Substitutions in a minibinder against a Thermoprotei HEPN domain-containing protein

Target sequence: MSFLLENAKNFFHDANRDFEEGIWNLSVFRSEQALQLCVKYKLYTYLGDYTKTHNLKELLEALKRFENVNVDSLMVDFLTQSYMSKRYLPYVFSKETAEKVLKFVENLMKMLKCL

Starting binder, 82 residues: MDYAAIYKKALDNAKTDEEAIEILRKAVKRLRKLVEEYKRTGDEKVFKQAQRLFNVILDKLLDMGSKHPEARKLLNELMSIN

Modelled complex:
């Protein structure tokens, strides 16, 4: 499924562009999407299929069966809740939040060889 | 009153994670009150205060990370305010 990897890279590139343009919420969203697709791609390489969930925490837990992924669970909880939440989130995230997310996702995607 | 500035200053002056957690707990309660006030009044100044306070709380929680067990509880509470 090479489209998962290519889309993951494209979302990450777009997230960086959003950050440079000061569009913090979109940068966070596209960063989370990039990581989600990267993890799905990795699961596909091990299993010949991938889980259909959009829950980043569940995807990362599944990947731990095949790779040693040691990540800050608070950041994962934040990204999972911001994506999966059915609650209205009226707030605009700060530059500081977007920067932390972008760095976290970049580091993890490099470790997983999606970047 | 600028609650975001008040709580940011208090958090910057906190000497321990336990002090920071207690300040964050108070900040989350204040945020709930601001959101309730906004829903009652429609006052956009109140909404902007809530937005700034939300970011002060979130930024500090993400800095603290998962080391303190109450940080996860507070994140869940923060993300539930709507």
């Amino acid at each position: 499924m090479s489209f998962l990897l290519e889309n993951a890279k494209n979302f990450f590139h777009d997230a960086n562009r959003d950050f440079e343009e000061g569009i913090w919420n979109l940068s966070v969203f596209r960063s989370e999407q990039a990581l989600q697709l990267c993890v799905k791609y990795k699961l596909y390489t091990y299993l010949g299929d991938y889980t259909k969930t959009h829950n980043l925490k569940e995807l990362l837990e599944a990947l731990k069966r095949f790779e040693n992924v040691n990540v800050d669970s608070l950041m994962v909880d934040f990204l999972t809740q911001s994506y999966m939440s059915k609650r209205y989130l009226p707030y605009v995230f700060s530059k500081e939040t977007a920067e932390k997310v972008l760095k976290f996702v970049e580091n993890l995607m490099k470790m997983l060889k999606c970047l | 009153m600028d609650y975001a500035a008040i709580y940011k200053k208090a958090l910057d002056n906190a000497k321990t994670d336990e002090e920071a957690i207690e300040i964050l707990r108070k900040a989350v309660k204040r945020l709930r009150k601001l959101v309730e006030e906004y829903k009652r009044t429609g006052d956009e100044k109140v909404f902007k205060q809530a937005q700034r306070l939300f970011n002060v709380i979130l930024d500090k929680l993400l800095d603290m990370g998962s080391k303190h067990p109450e940080a996860r509880k507070l994140l869940n509470e923060l993300m539930s305010i709507n």

The site on this HEPN domain-containing protein comprises a helical face bearing Leu74, Met75, Phe78 and Gln81, a loop running from Leu89 to Ser94, and charged residues including Asp72, Asp77, Glu96 and Lys100. The binder meets it mainly through helices 3 and 4. Every structure and binding effect described here is computed, not measured. Each candidate is made from, and compared with, the working design, which is initially the starting binder.

(1) N55I with S66K is predicted to weaken binding. Asn55, in binder helix 3, hydrogen-bonds to the backbone of target Val92 and Ser94, whereas isoleucine only rests against Val92. In the binder's loop, Lys66 gains a salt bridge to target Asp72, which apparently does not compensate.

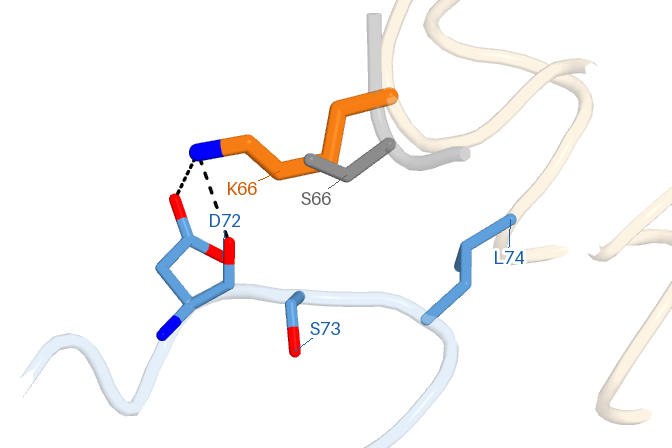
S66K beside target Asp72, Ser73 and Leu74, with the old side chain gray, the new one orange and target residues blue. These views use one predicted model apiece and draw its polar contacts as dashes; the text follows the consensus of the predictions, so the two can differ.

(2) In this binder, L62M with L75Y reduces predicted binding. Binder Met62 extends its reach to target Thr97 and Lys100. Binder Tyr75 gives up target Asp77 and hydrogen-bonds to Gln81, which loses its contacts with binder Asn76 and Met79. The larger ring may disturb its neighbors on helix 4.

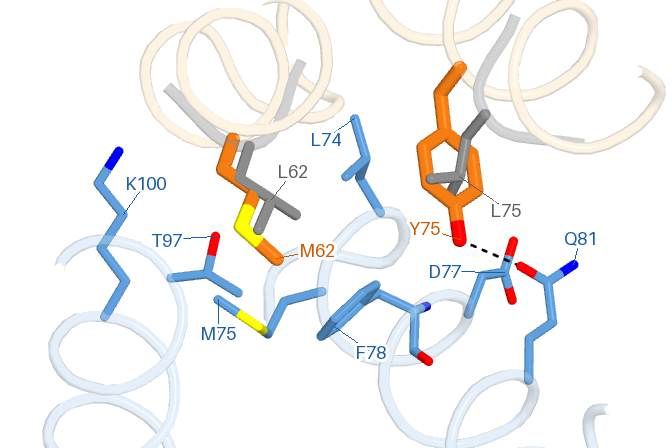
L62M and L75Y with target residues including Met75, Phe78 and Gln81.

(3) The F54V/S66N variant is expected to be a weaker binder than the working design. Binder Phe54 lies against target Tyr91 and Phe93, but the shorter valine reaches only Tyr91, a plausible cost. Binder Asn66 directs its side-chain hydrogen bond to target Ser73 instead of Asp72.

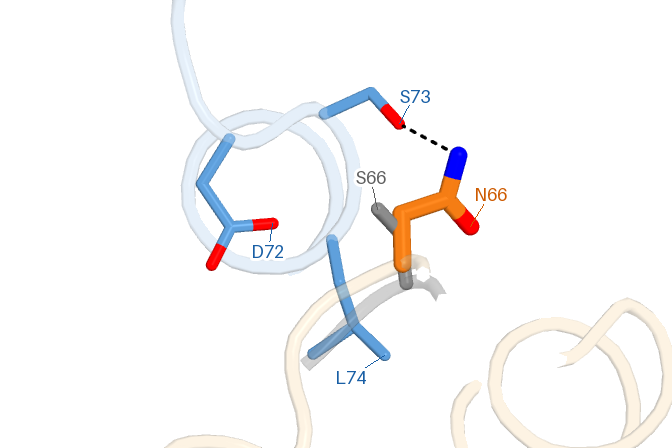
S66N beside target Asp72, Ser73 and Leu74.

(4) Modelled against the target, the F54W/L75K variant binds less strongly than the working design. Binder Trp54 keeps the aromatic partners of phenylalanine. Binder Lys75 hydrogen-bonds to target Gln81 but loses leucine's packing against Asp77 and Phe78, suggesting that a charged side chain suits this largely nonpolar patch poorly.

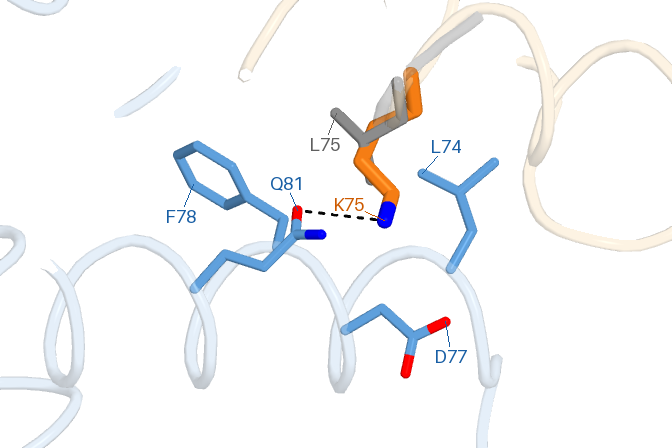
L75K among target Leu74, Asp77, Phe78 and Gln81.

(5) With F54Y and S66N on the binder, computed affinity decreases. Binder Tyr54 retains target Tyr91 but not Phe93, perhaps because its hydroxyl shifts the ring. Binder Asn66 leaves target Asp72 for Ser73 and the Leu74 backbone. Either substitution could be responsible.

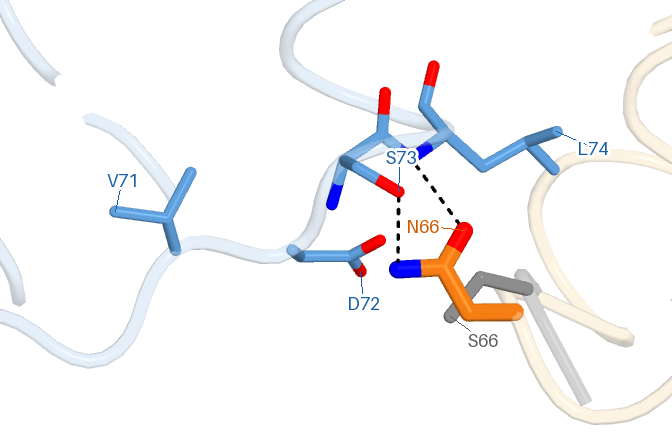
S66N alongside target Val71 to Leu74.

(6) L58Y with D63E is predicted to weaken binding greatly. The candidate cannot be placed reliably on the target, so its contacts are unknown. Binder Leu58 ordinarily sits against target Phe78 and Phe93, where tyrosine may be too bulky. D63E keeps the charge that pairs with target Lys100 but lengthens the side chain.

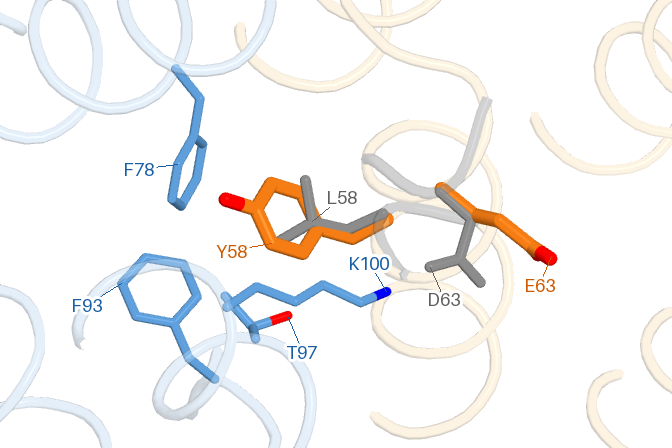
L58Y and D63E laid onto the working design's pose, near target Phe78, Phe93 and Lys100.

(7) In this binder, A71M with N76L boosts predicted binding. On binder helix 4, Met71 packs against target Leu74, which alanine scarcely reaches, and Leu76 trades a hydrogen bond to target Gln81 for packing against it. Broader nonpolar contact is the likely benefit, though the contributions cannot be separated. Both substitutions enter the working design.

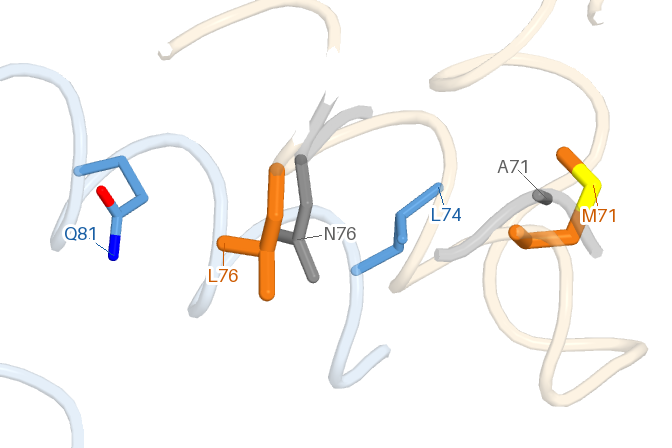
N76L and A71M with target Gln81 and Leu74.

(8) The A50I/M71F variant is about level with the working design in predicted binding. Binder Ile50, like alanine, only grazes target Tyr91, and binder Phe71 loses most of methionine's contact with target Leu74. Gains and losses elsewhere may cancel. Neither substitution is kept.

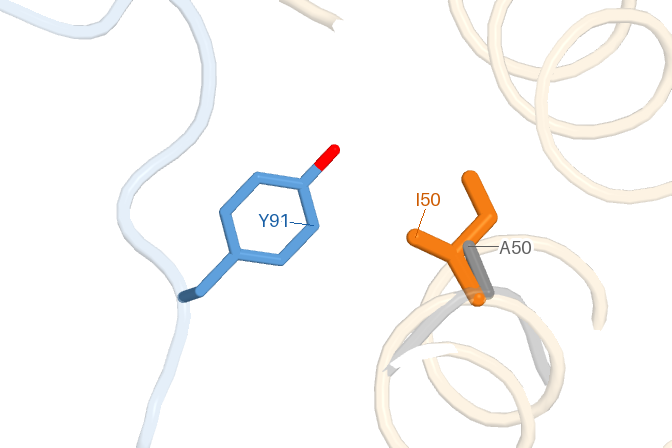
A50I near target Tyr91.

(9) Assessed against the target, the G65R/L75K variant is predicted to bind far less strongly, and no dependable complex emerges. Lysine again replaces the binder leucine covering target Leu74, Asp77 and Phe78. Removing the flexible Gly65 could also strain the binder's loop.

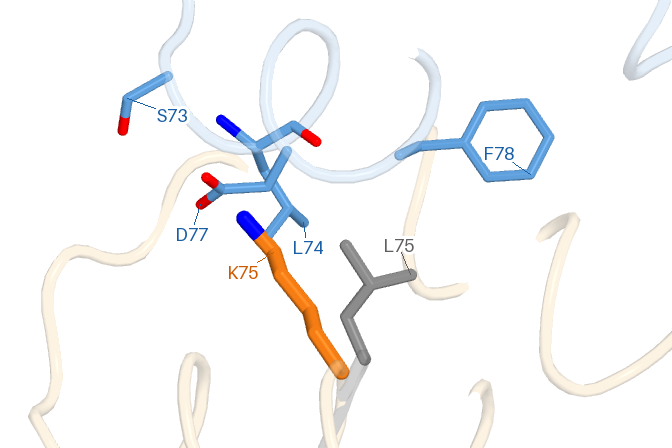
L75K laid onto the working design's pose, near target Leu74, Asp77 and Phe78.

(10) With L58I and L76F, computed affinity falls below that of the working design. Binder Ile58 keeps target Phe78 but loses Phe93 and Thr97, suggesting that shape matters here as well as hydrophobicity. Binder Phe76 lies against target Asp77 rather than Gln81.

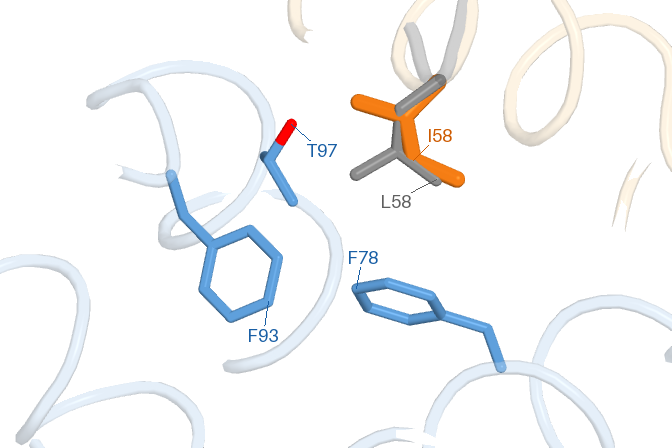
L58I with target Phe78, Phe93 and Thr97.

(11) N55S with M79W weakens predicted binding. Binder Ser55 keeps the hydrogen bond to the backbone of target Val92 but no longer reaches Ser94. Binder Trp79 adds packing against target Ser85 and Arg87, yet this wider coverage seems not to offset a looser hold on the target loop.

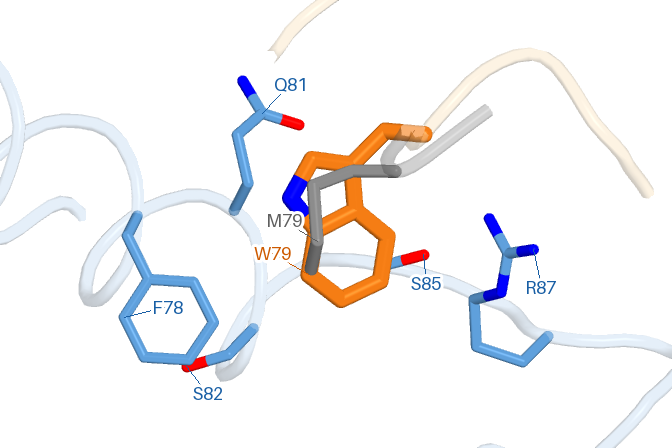
M79W with target Phe78, Gln81, Ser82, Ser85 and Arg87.

(12) In this binder, N55S with M79L reduces modelled binding. Binder Leu79 exchanges target Ser82 for Tyr91, and binder Ser55 again misses target Ser94. That loss is common to every replacement of Asn55, making it a likely cause, although no candidate isolates it.

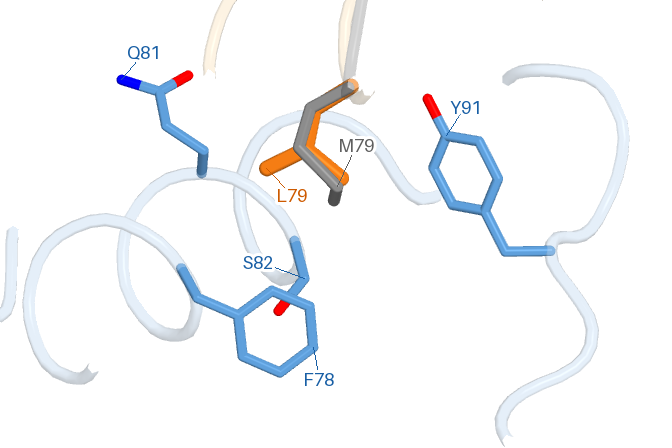
M79L with target Phe78, Gln81, Ser82 and Tyr91.

(13) The D63A/S66L variant is predicted to bind much like the working design. Binder Ala63 forfeits the salt bridge to target Lys100, and binder Leu66 replaces serine's hydrogen bonds with packing against target Asp72 and Leu74. This packing, and a new salt bridge from binder Arg72 to target Asp72, may compensate. The pair is not carried forward.

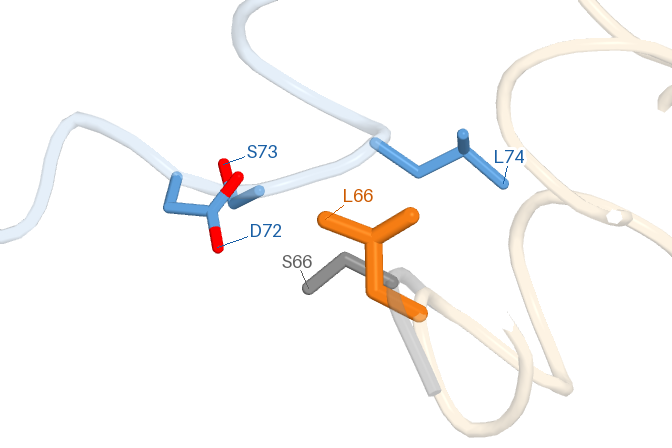
S66L beside target Asp72, Ser73 and Leu74.

(14) Modelled with the target, the L61N/L76K variant binds less strongly than the working design. Binder Lys76 largely loses leucine's contact with target Gln81. Binder residue 61 only brushes target Leu74 in either form, so any effect of asparagine may arise within the binder, where it is a poorer helix former.

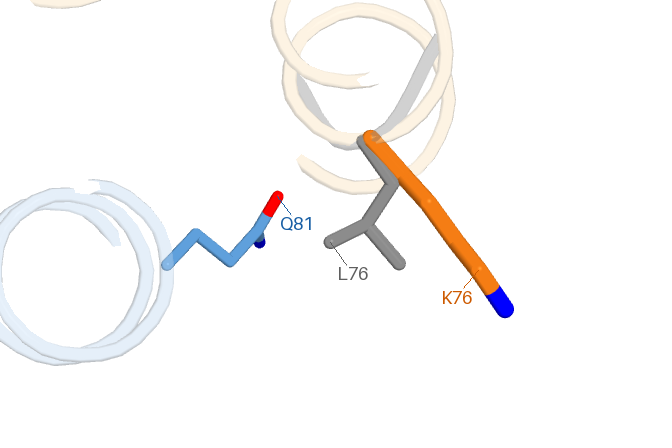
L76K near target Gln81.

(15) With V35A and D59F, computed affinity increases. Binder Phe59 packs against target Glu96 and Lys100, replacing an aspartate that contributes a backbone hydrogen bond to Lys100 and, in the starting binder, lies near the like-charged Glu96. On binder helix 2, Ala35 releases target Leu89, which now meets binder Phe54 and Met79, while binder Ala50 engages target Tyr91. Reduced repulsion and a better-seated target loop may both contribute. Both substitutions enter the working design.

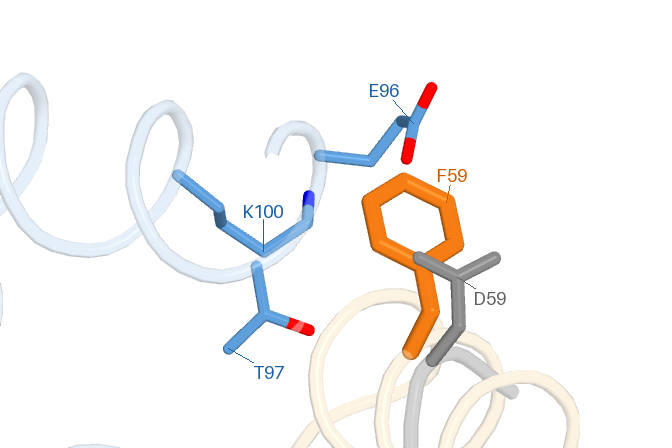
D59F with target Glu96, Thr97 and Lys100.

(16) A50L with L78W is predicted to weaken binding greatly. Binder Leu50 still contacts target Tyr91, and binder Trp78 reaches target Phe78 and Tyr88, whereas leucine only skims Leu89. However, binder Gln51 and Phe54 lose target Tyr91 and Leu89, respectively. Crowding is possible, but the contacts do not readily explain so large a drop.

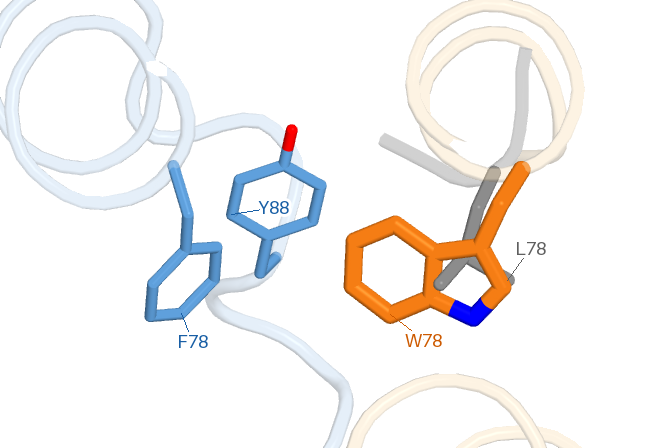
L78W with target Phe78 and Tyr88.

(17) In this binder, F54L with I81T sharply reduces predicted binding. Binder Leu54 loses target Leu89 and Phe93, and binder Phe47, Ala50 and Gln51 all lose target Tyr91. Binder residue 81 makes little contact in either form, so the missing ring is the likelier cause.

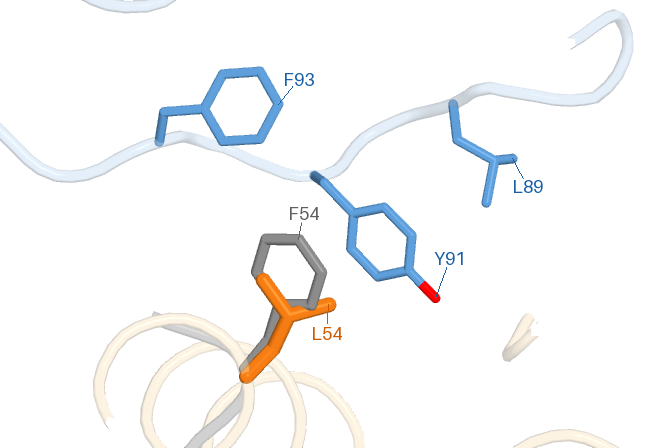
F54L with target Leu89, Tyr91 and Phe93.

(18) The A50V/L58I variant is expected to be a weaker binder than the working design. Binder Val50 loses alanine's contact with target Tyr91, and binder Ile58 again keeps only target Phe78. Both new side chains branch close to the backbone, which may suit this stretch of helix 3 poorly.

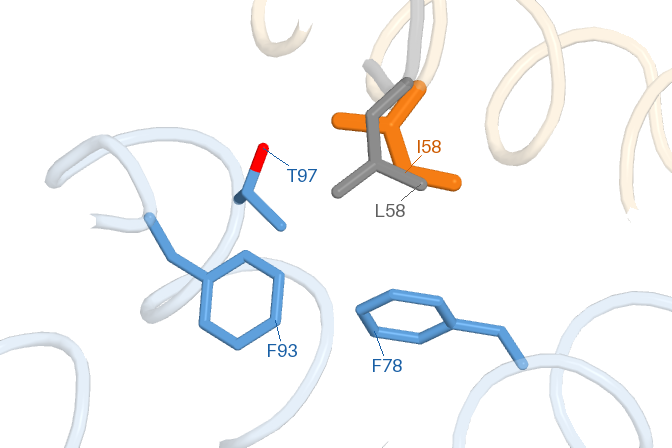
L58I beside target Phe78, Phe93 and Thr97.

The best design overall is candidate 15, which carries V35A, D59F, A71M and N76L. It is predicted to bind far better than the starting binder, and its interface is modelled with confidence.

Final sequence: MDYAAIYKKALDNAKTDEEAIEILRKAVKRLRKLAEEYKRTGDEKVFKQAQRLFNVILFKLLDMGSKHPEMRKLLLELMSIN

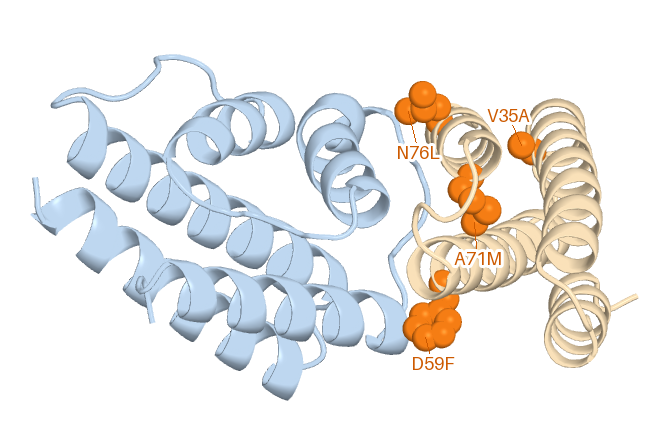
The final complex, with the target pale blue, the binder pale orange and side chains that differ from the start as orange spheres.

Because the substitutions come in pairs, preferences at single positions are inferences. On binder helix 3, the predictions favor phenylalanine at 54 against target Leu89, Tyr91 and Phe93, asparagine at 55 to hydrogen-bond to the target loop's backbone, and leucine at 58 to span target Phe78 and Phe93. They also favor phenylalanine over aspartate at 59, together with a small residue at 35 on helix 2. On binder helix 4, they favor nonpolar Met71, Leu75, Leu76 and Met79 across target Leu74, Phe78 and Gln81. The polar contacts of binder residues 63 and 66 appear replaceable. The binder changes to avoid, on these predictions, are lysine at 75 or 76, tyrosine at 58 or 75, isoleucine at 58, combined bulk at 50 and 78, and the loss of Phe54 or Asn55.